# Side-chain swaps in a nanobody against a bacterial pseudouridine synthase

The target was a bacterial pseudouridine synthase: MRLNAYLARAGVASRRKADELIKTGRVTVNGEPGQLNTFVEKRDRVELDGKPLARQPLAYVLLHKPAGVVTTASDPNGRPTVVELVSDHKTRLVPVGRLDADTTGALLLTNDGDLAHRLAHPRYEVEKIYEAEVEGEPSDDALRQLEQGVELDDGRTAPARARRLAPSRIELEIHEGKKHQVKRMLAAVGHPVVRLHRGRYAGLTLKGLGPGESRELTGAEVERLRSPRAS

The starting nanobody, numbered sequentially rather than by an antibody scheme, was: EVQLVESGGGLVQAGGSLRLFCAASGFISTRDSMAWLRQAPGKRREWVALILEDGTKFYAKSVKDRFTISRDNAKNTVSLQMNSLKPEDTAIYFCAKIEVGPGKLIESWGQGTQVTVSS

Co-folded model of the target and the binder:
Amino acid sequence: MRLNAYLARAGVASRRKADELIKTGRVTVNGEPGQLNTFVEKRDRVELDGKPLARQPLAYVLLHKPAGVVTTASDPNGRPTVVELVSDHKTRLVPVGRLDADTTGALLLTNDGDLAHRLAHPRYEVEKIYEAEVEGEPSDDALRQLEQGVELDDGRTAPARARRLAPSRIELEIHEGKKHQVKRMLAAVGHPVVRLHRGRYAGLTLKGLGPGESRELTGAEVERLRSPRAS
Amino acid sequence: EVQLVESGGGLVQAGGSLRLFCAASGFISTRDSMAWLRQAPGKRREWVALILEDGTKFYAKSVKDRFTISRDNAKNTVSLQMNSLKPEDTAIYFCAKIEVGPGKLIESWGQGTQVTVSS
């Protein structure tokens, strides 16, 4: 494991801030000053300012993100962050991907950097299911356009599934994550989003979780996330 | 447009209690979240308590078990009961309304009320 990843997993800093701690000589590995290219082995002893940093266990938390909570590490306006809502865990967790501040729903948080990187990578085509309340009442043609793909500023969207839940409410399943994709897709077909909810992420559902509540993943759920073709 | 006015601030001795109130001049929807934030001199503004539309409450670690946020939708008010106050709780306290608009988040803020905790 790279030293900056070890520090980030231990919850002392972001990877960028961890590099600053290393560069300023505040980090040692087995009593020797750490370097940016240092790899931490299983039995290595890492210290920050002379204090031991224990290797943290892997943790995986599903949050039902409420509106008004942001996914950034810090917010200049002092708004609550998703990390702060799950701060009762012994380890510092980071969100996998993000949801907009006004968007609610399923958000995975973990200190497993390798899994987080894989889930964010487009090759894995992670399943995302949204429920959208929209302006107006989308026609069957609008739903077909969403399914066939929509031209956005950064490219055409991949095929999706769209289903009507009510006259102004649709379910949209996508397997990619362009910036603000669902909102832009719906705006492009003439039906801007009013409220957006992610009901499923990578097969994880919010059953038993109210807004702001969280739970640890089961071992079976973690193994399923590590098997891209099984998702 | 919603205007938020905080009140109930003042000077209190360490270990004491204080109750802040936030009155809204406009409609507060049951779908809105309400929050209390604070800012001490020379520090960044930080959230203190959050109450969601369904009544679920969250607190910053520094105030957990000492502060209680409540809302009364019929009176269009939000309150913050602050117990076991510490000098570190000295700050301007702001009420905020967090509403979901068309594809965006809309935030409304009050002017703040000063809380000073003497040692």

All structures and outcomes here were predicted rather than measured, and real binding may differ.

## P to I at position 102

The first mutant carried P to I at position 102, in the binder's CDR3. Predicted engagement of the target was reduced relative to the starting design, which remained the reference, the best design so far.

The proline had lightly brushed target E135, V193 and V194. Isoleucine packed against E135 alone, while binder I98 gained contact with target G68. A branched hydrocarbon may have been a poor neighbour for the acidic E135.

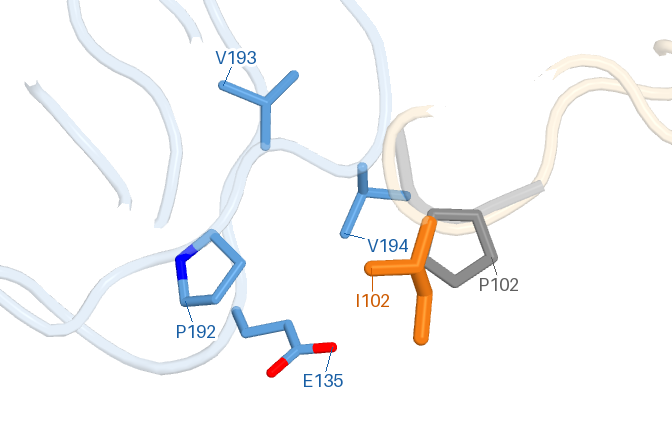
P to I at position 102, with the old side chain in gray, the new one in orange and target E135, P192, V193 and V194 in blue. Each close-up shows one of several predicted models, with close polar atoms joined by dashes; the text counts only contacts that most of the models share.

## L to D at position 50 and P to L at position 102

This mutant combined L to D at position 50, in CDR2, with P to L at position 102. The pair appeared to compromise predicted binding severely and was dropped.

Binder L50 had grazed target V69 and P80, but the mutant could not be placed reliably on the target. A charge beside those nonpolar residues may have been costly, as may another aliphatic side chain at 102. The two effects could not be separated.

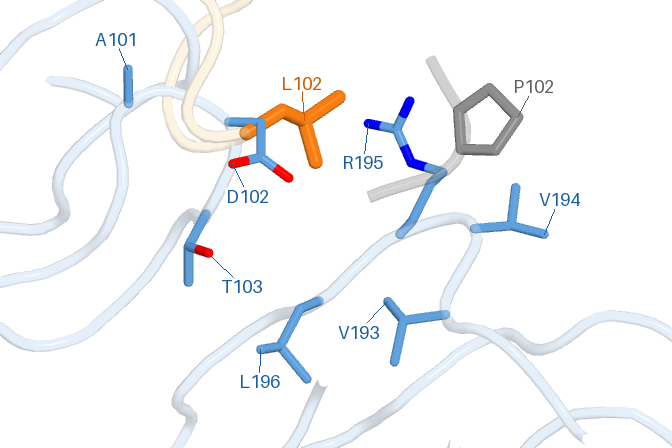
P to L at position 102, with the mutant laid onto the earlier design's pose near target D102, V193, V194 and R195.

## G to F at position 101

Once G to F at position 101 was introduced into CDR3, the binder was expected to bind more loosely, so glycine stayed.

The glycine had made marginal contact with target V194, whereas phenylalanine found no consistent partner. The swap probably exposed a hydrophobic ring and restricted the loop's backbone for nothing in return.

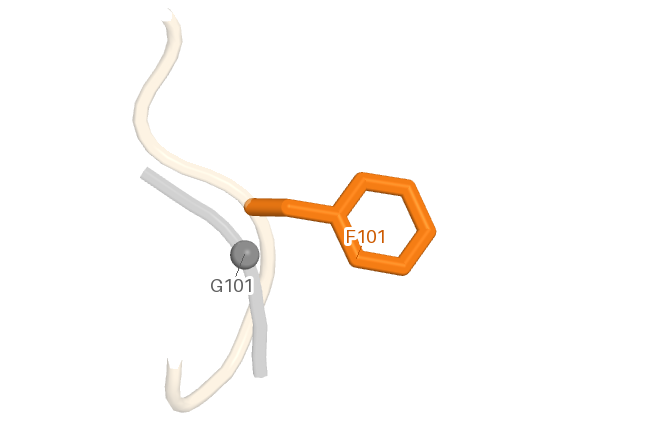
G to F at position 101, with no target residue close enough to be drawn.

## R to E at position 31 and F to Y at position 58

For R to E at position 31 (CDR1) with F to Y at position 58 (CDR2), the prediction was greatly weakened binding. Neither swap was kept.

Binder R31 had formed a salt bridge with target E133 and lain against target R195 despite their like charges. Binder F58 had rested on target L85 and G212. The mutant had no dependable binding geometry. Repulsion between the new glutamate and target E133 was a plausible cause, but the tyrosine hydroxyl could also have contributed.

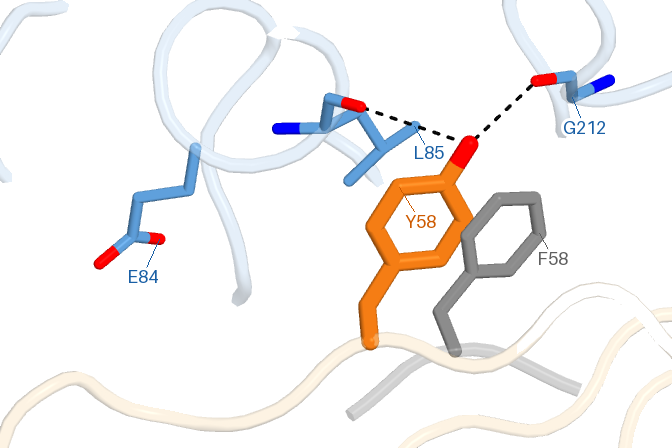
F to Y at position 58, beside target E84, L85 and G212.

## F to L at position 58

With F to L at position 58, the binder's modelled hold on the target tightened, and this mutant became the reference.

Phenylalanine had contacted target L85 and G212. Leucine kept G212, while binder framework residue W47 gained packing against L85, and binder L105 lost its contact with target G68. A compact, branched side chain may have let this face of the nanobody settle more comfortably.

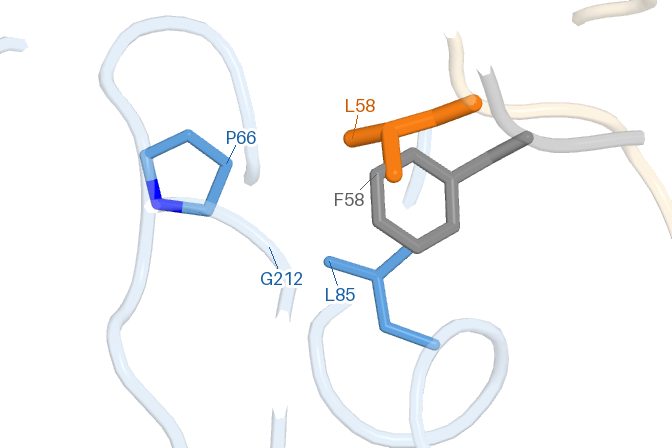
F to L at position 58, with target P66, L85 and G212.

## T to M at position 56 and I to S at position 98

As a result of T to M at position 56 (CDR2) and I to S at position 98 (CDR3), computed affinity decreased sharply. The reference stood.

Threonine had only skimmed target P211, and methionine packed against target G212 and E213. However, binder L58 lost its own contact with G212, and serine lacked the isoleucine's faint contact with target G68. Methionine may have displaced a useful neighbour, or serine may have left CDR3 less well supported.

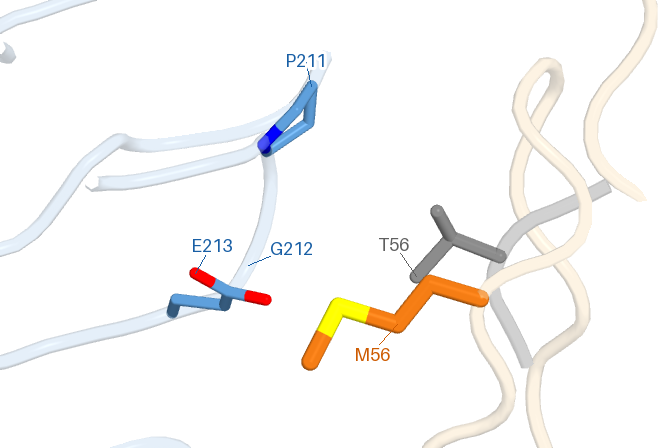
T to M at position 56, near target P211, G212 and E213.

## E to W at position 53

The effect of E to W at position 53, in CDR2, was a large reduction in predicted engagement, and the swap was discarded.

The glutamate had formed a salt bridge with target R195, which tryptophan scarcely reached. The bridge between binder R31 and target E133 also disappeared. This suggested that the bulky ring disturbed the surrounding patch, beyond simply removing a charge.

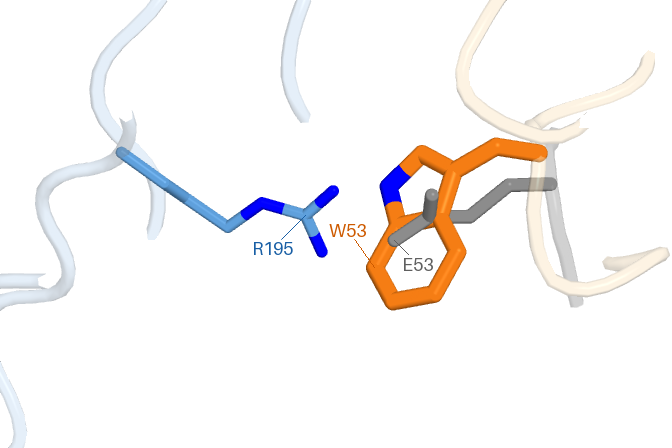
E to W at position 53, beside target R195.

## P to R at position 102

P to R at position 102 appeared to boost predicted binding, and it joined L58 in the reference.

Like proline, arginine only brushed target E135 and V193, along with V194, and it formed no salt bridge. The clearer gains lay elsewhere in CDR3. Binder G103 added a backbone-to-backbone hydrogen bond with target V194, binder V100 packed against target R195, and binder L105 recovered target G68. Since isoleucine had fared worse, removing proline was not explanation enough. A flexible, positive side chain near target E135 may have helped the loop seat itself.

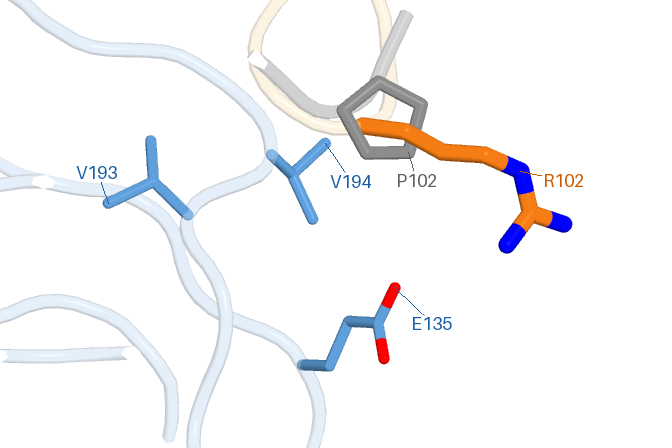
P to R at position 102, with target E135, V193 and V194.

## L to M at position 58

Once L to M at position 58 was made, the binder was expected to bind far more loosely, so leucine was retained.

In the current reference, leucine lay against both target L85 and G212. Methionine kept L85 but exchanged G212 for target P66. Both side chains are hydrophobic, so shape probably mattered, although this modest shift did not explain the size of the loss.

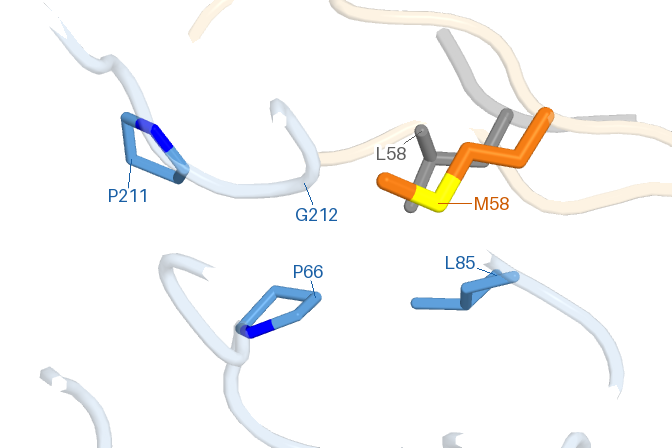
L to M at position 58, among target P66, L85, P211 and G212.

## L to D at position 105

For L to D at position 105, in CDR3, binding was predicted to be much weaker than in the reference, which stayed unchanged.

Leucine had nestled against target G68, A101 and D102. Aspartate instead made a salt bridge with target R79, which binder I106 also contacted. Meanwhile binder R31 and V100 lost their packing against target R195, and binder L52 lost target P211. The new charge pair apparently could not repay the loss of a hydrophobic anchor.

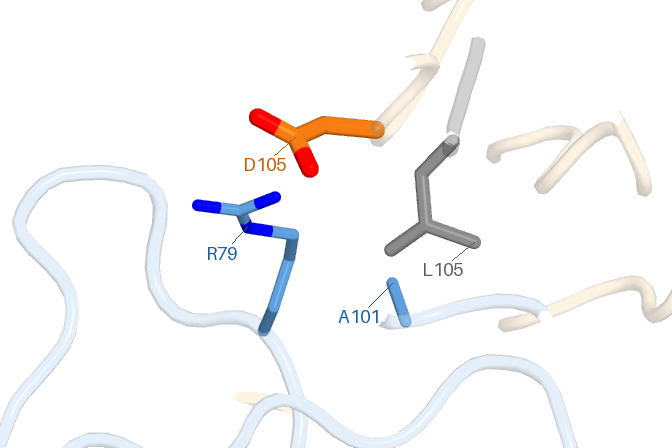
L to D at position 105, with the old binder laid onto the new pose near target R79 and A101.

## L to W at position 58 and R to K at position 102

With L to W at position 58 and R to K at position 102, the modelled hold loosened greatly, and both swaps were set aside.

No trustworthy arrangement of the complex emerged. Tryptophan may have been too large for leucine's place against target L85 and G212. Lysine preserved the charge near target E135, but it was not tested alone and could not be assumed harmless.

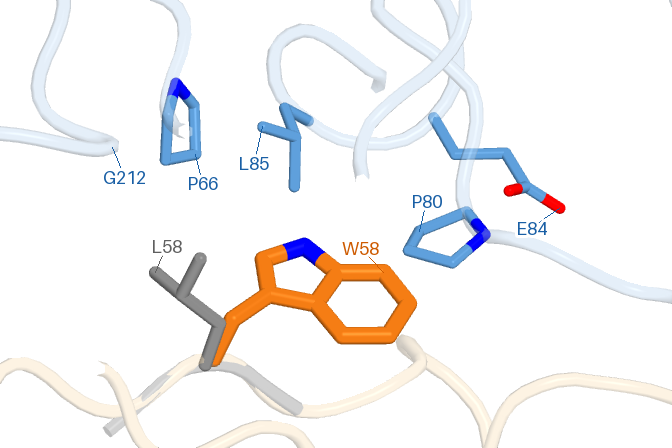
L to W at position 58, with the mutant laid onto the earlier design's pose near target P66, E84, L85 and G212.

## L to E at position 105

As a result of L to E at position 105, computed affinity fell steeply, and leucine again stayed.

The mutant's placement was too uncertain for its contacts to be read. Both acidic swaps here had now fared badly, suggesting that the site formed by target G68, A101 and the acidic D102 suited a hydrocarbon better than a negative charge.

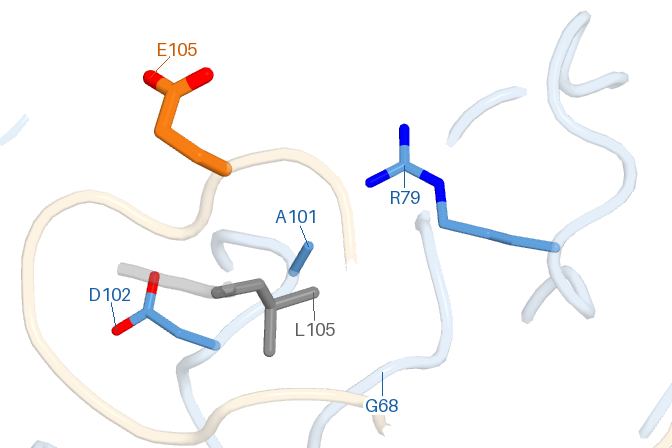
L to E at position 105, with the mutant laid onto the earlier design's pose near target G68, R79, A101 and D102.

## E to P at position 53 and K to R at position 104

The joint effect of E to P at position 53 (CDR2) and K to R at position 104 (CDR3) was improved predicted engagement. Both entered the reference.

Proline gave up the salt bridge with target R195 and made no lasting contact, so that bridge was evidently dispensable here. Arginine, like lysine before it, only grazed target D102, but binder V100 gained packing against that residue. A subtle change in loop shape may have helped, though neither swap could be credited alone.

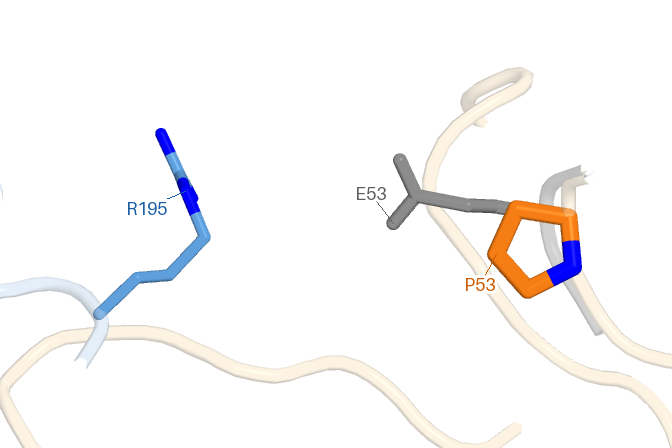
E to P at position 53, near target R195.

## G to A at position 103

G to A at position 103, in CDR3, appeared to impair predicted binding severely and was not kept.

The glycine backbone had hydrogen-bonded to target K183 and to the backbones of target V193 and V194. Alanine lost these bonds and lay against target D102 instead, and binder V100 lost its backbone hydrogen bond to target R195. Even a methyl group probably prevented the close approach or backbone conformation that this pairing required.

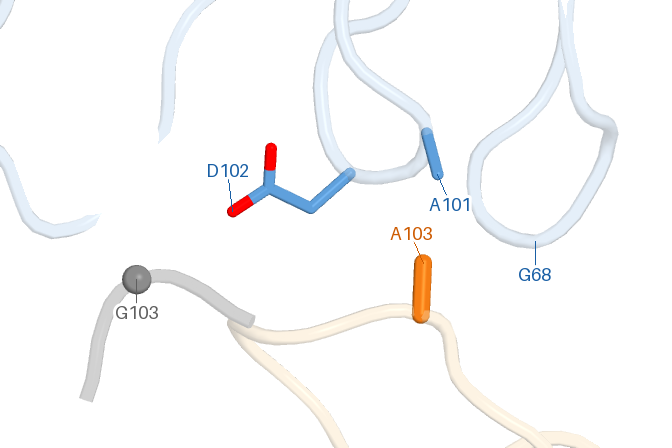
G to A at position 103, with the old binder laid onto the new pose near target G68, A101 and D102.

## E to Y at position 107

Once E to Y at position 107 was placed in CDR3, looser binding was expected, and the reference stood.

Glutamate, salt-bridged to target R79 in the starting design, now only skimmed target N77 and R79. Tyrosine packed against R79, but that contact may have been worth less than a negative charge near the arginine.

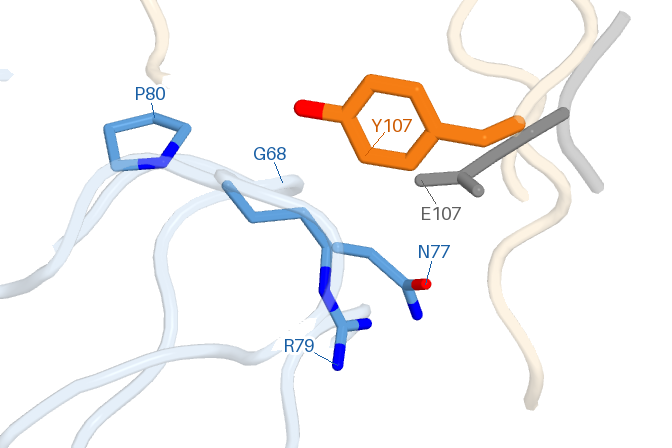
E to Y at position 107, with target G68, N77, R79 and P80.

## L to R at position 58

For L to R at position 58, the prediction was weakened binding, so leucine remained.

Arginine preserved the packing against target L85 and replaced leucine's packing against target G212 with a hydrogen bond to its backbone. That bond probably did not offset the cost of bringing a charge onto a largely nonpolar patch.

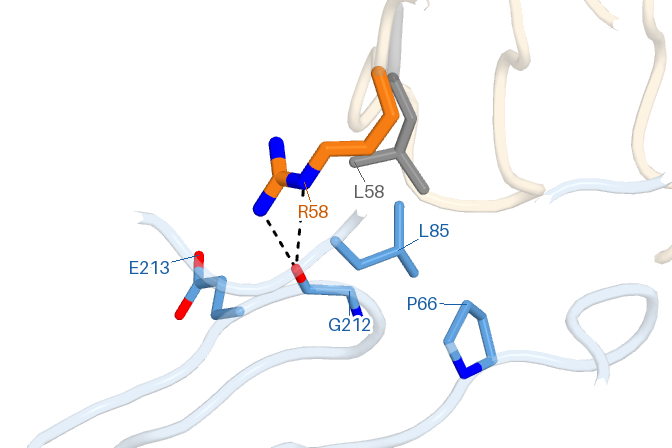
L to R at position 58, with target P66, L85, G212 and E213.

## The four retained swaps and what the target favored

The best design overall carried E to P at position 53, F to L at position 58, P to R at position 102 and K to R at position 104. It ranked far above the start in predicted binding, with a confidently modelled interface.

Its sequence was: EVQLVESGGGLVQAGGSLRLFCAASGFISTRDSMAWLRQAPGKRREWVALILPDGTKLYAKSVKDRFTISRDNAKNTVSLQMNSLKPEDTAIYFCAKIEVGRGRLIESWGQGTQVTVSS

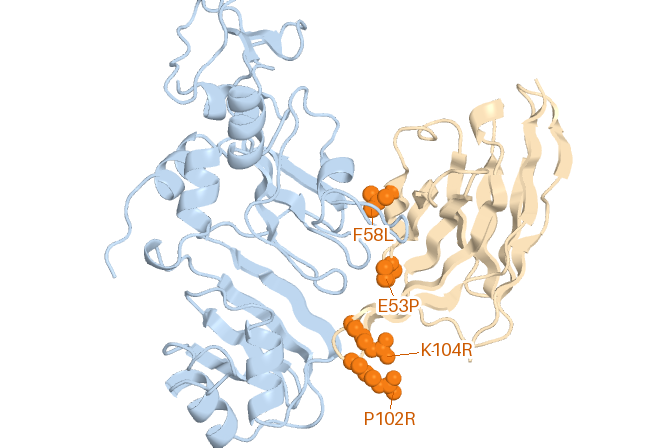
The whole final complex, with the target in pale blue, the binder in pale orange and side chains that differ from the start as orange spheres.

The predictions favored a binder that combined hydrophobic packing with backbone hydrogen bonds. Its W47, never varied, lay against target R79 and P80 and hydrogen-bonded to target G78 and E84. Its L52, also unvaried, covered target P66 and P211, and its R31 paired with target E133. At binder position 58, compact leucine suited target L85 and G212 better than phenylalanine, methionine or arginine.

In CDR3, the predictions favored glycine at 103 for backbone pairing with target V193 and V194, leucine at 105 against target G68, A101 and D102, and arginine over proline or isoleucine at 102. Binder V100 added packing against target D102 and R195. The changes to avoid were acidic residues at binder position 105, even a small side chain at 103, and the aromatic swaps tried at 53, 101 and 107.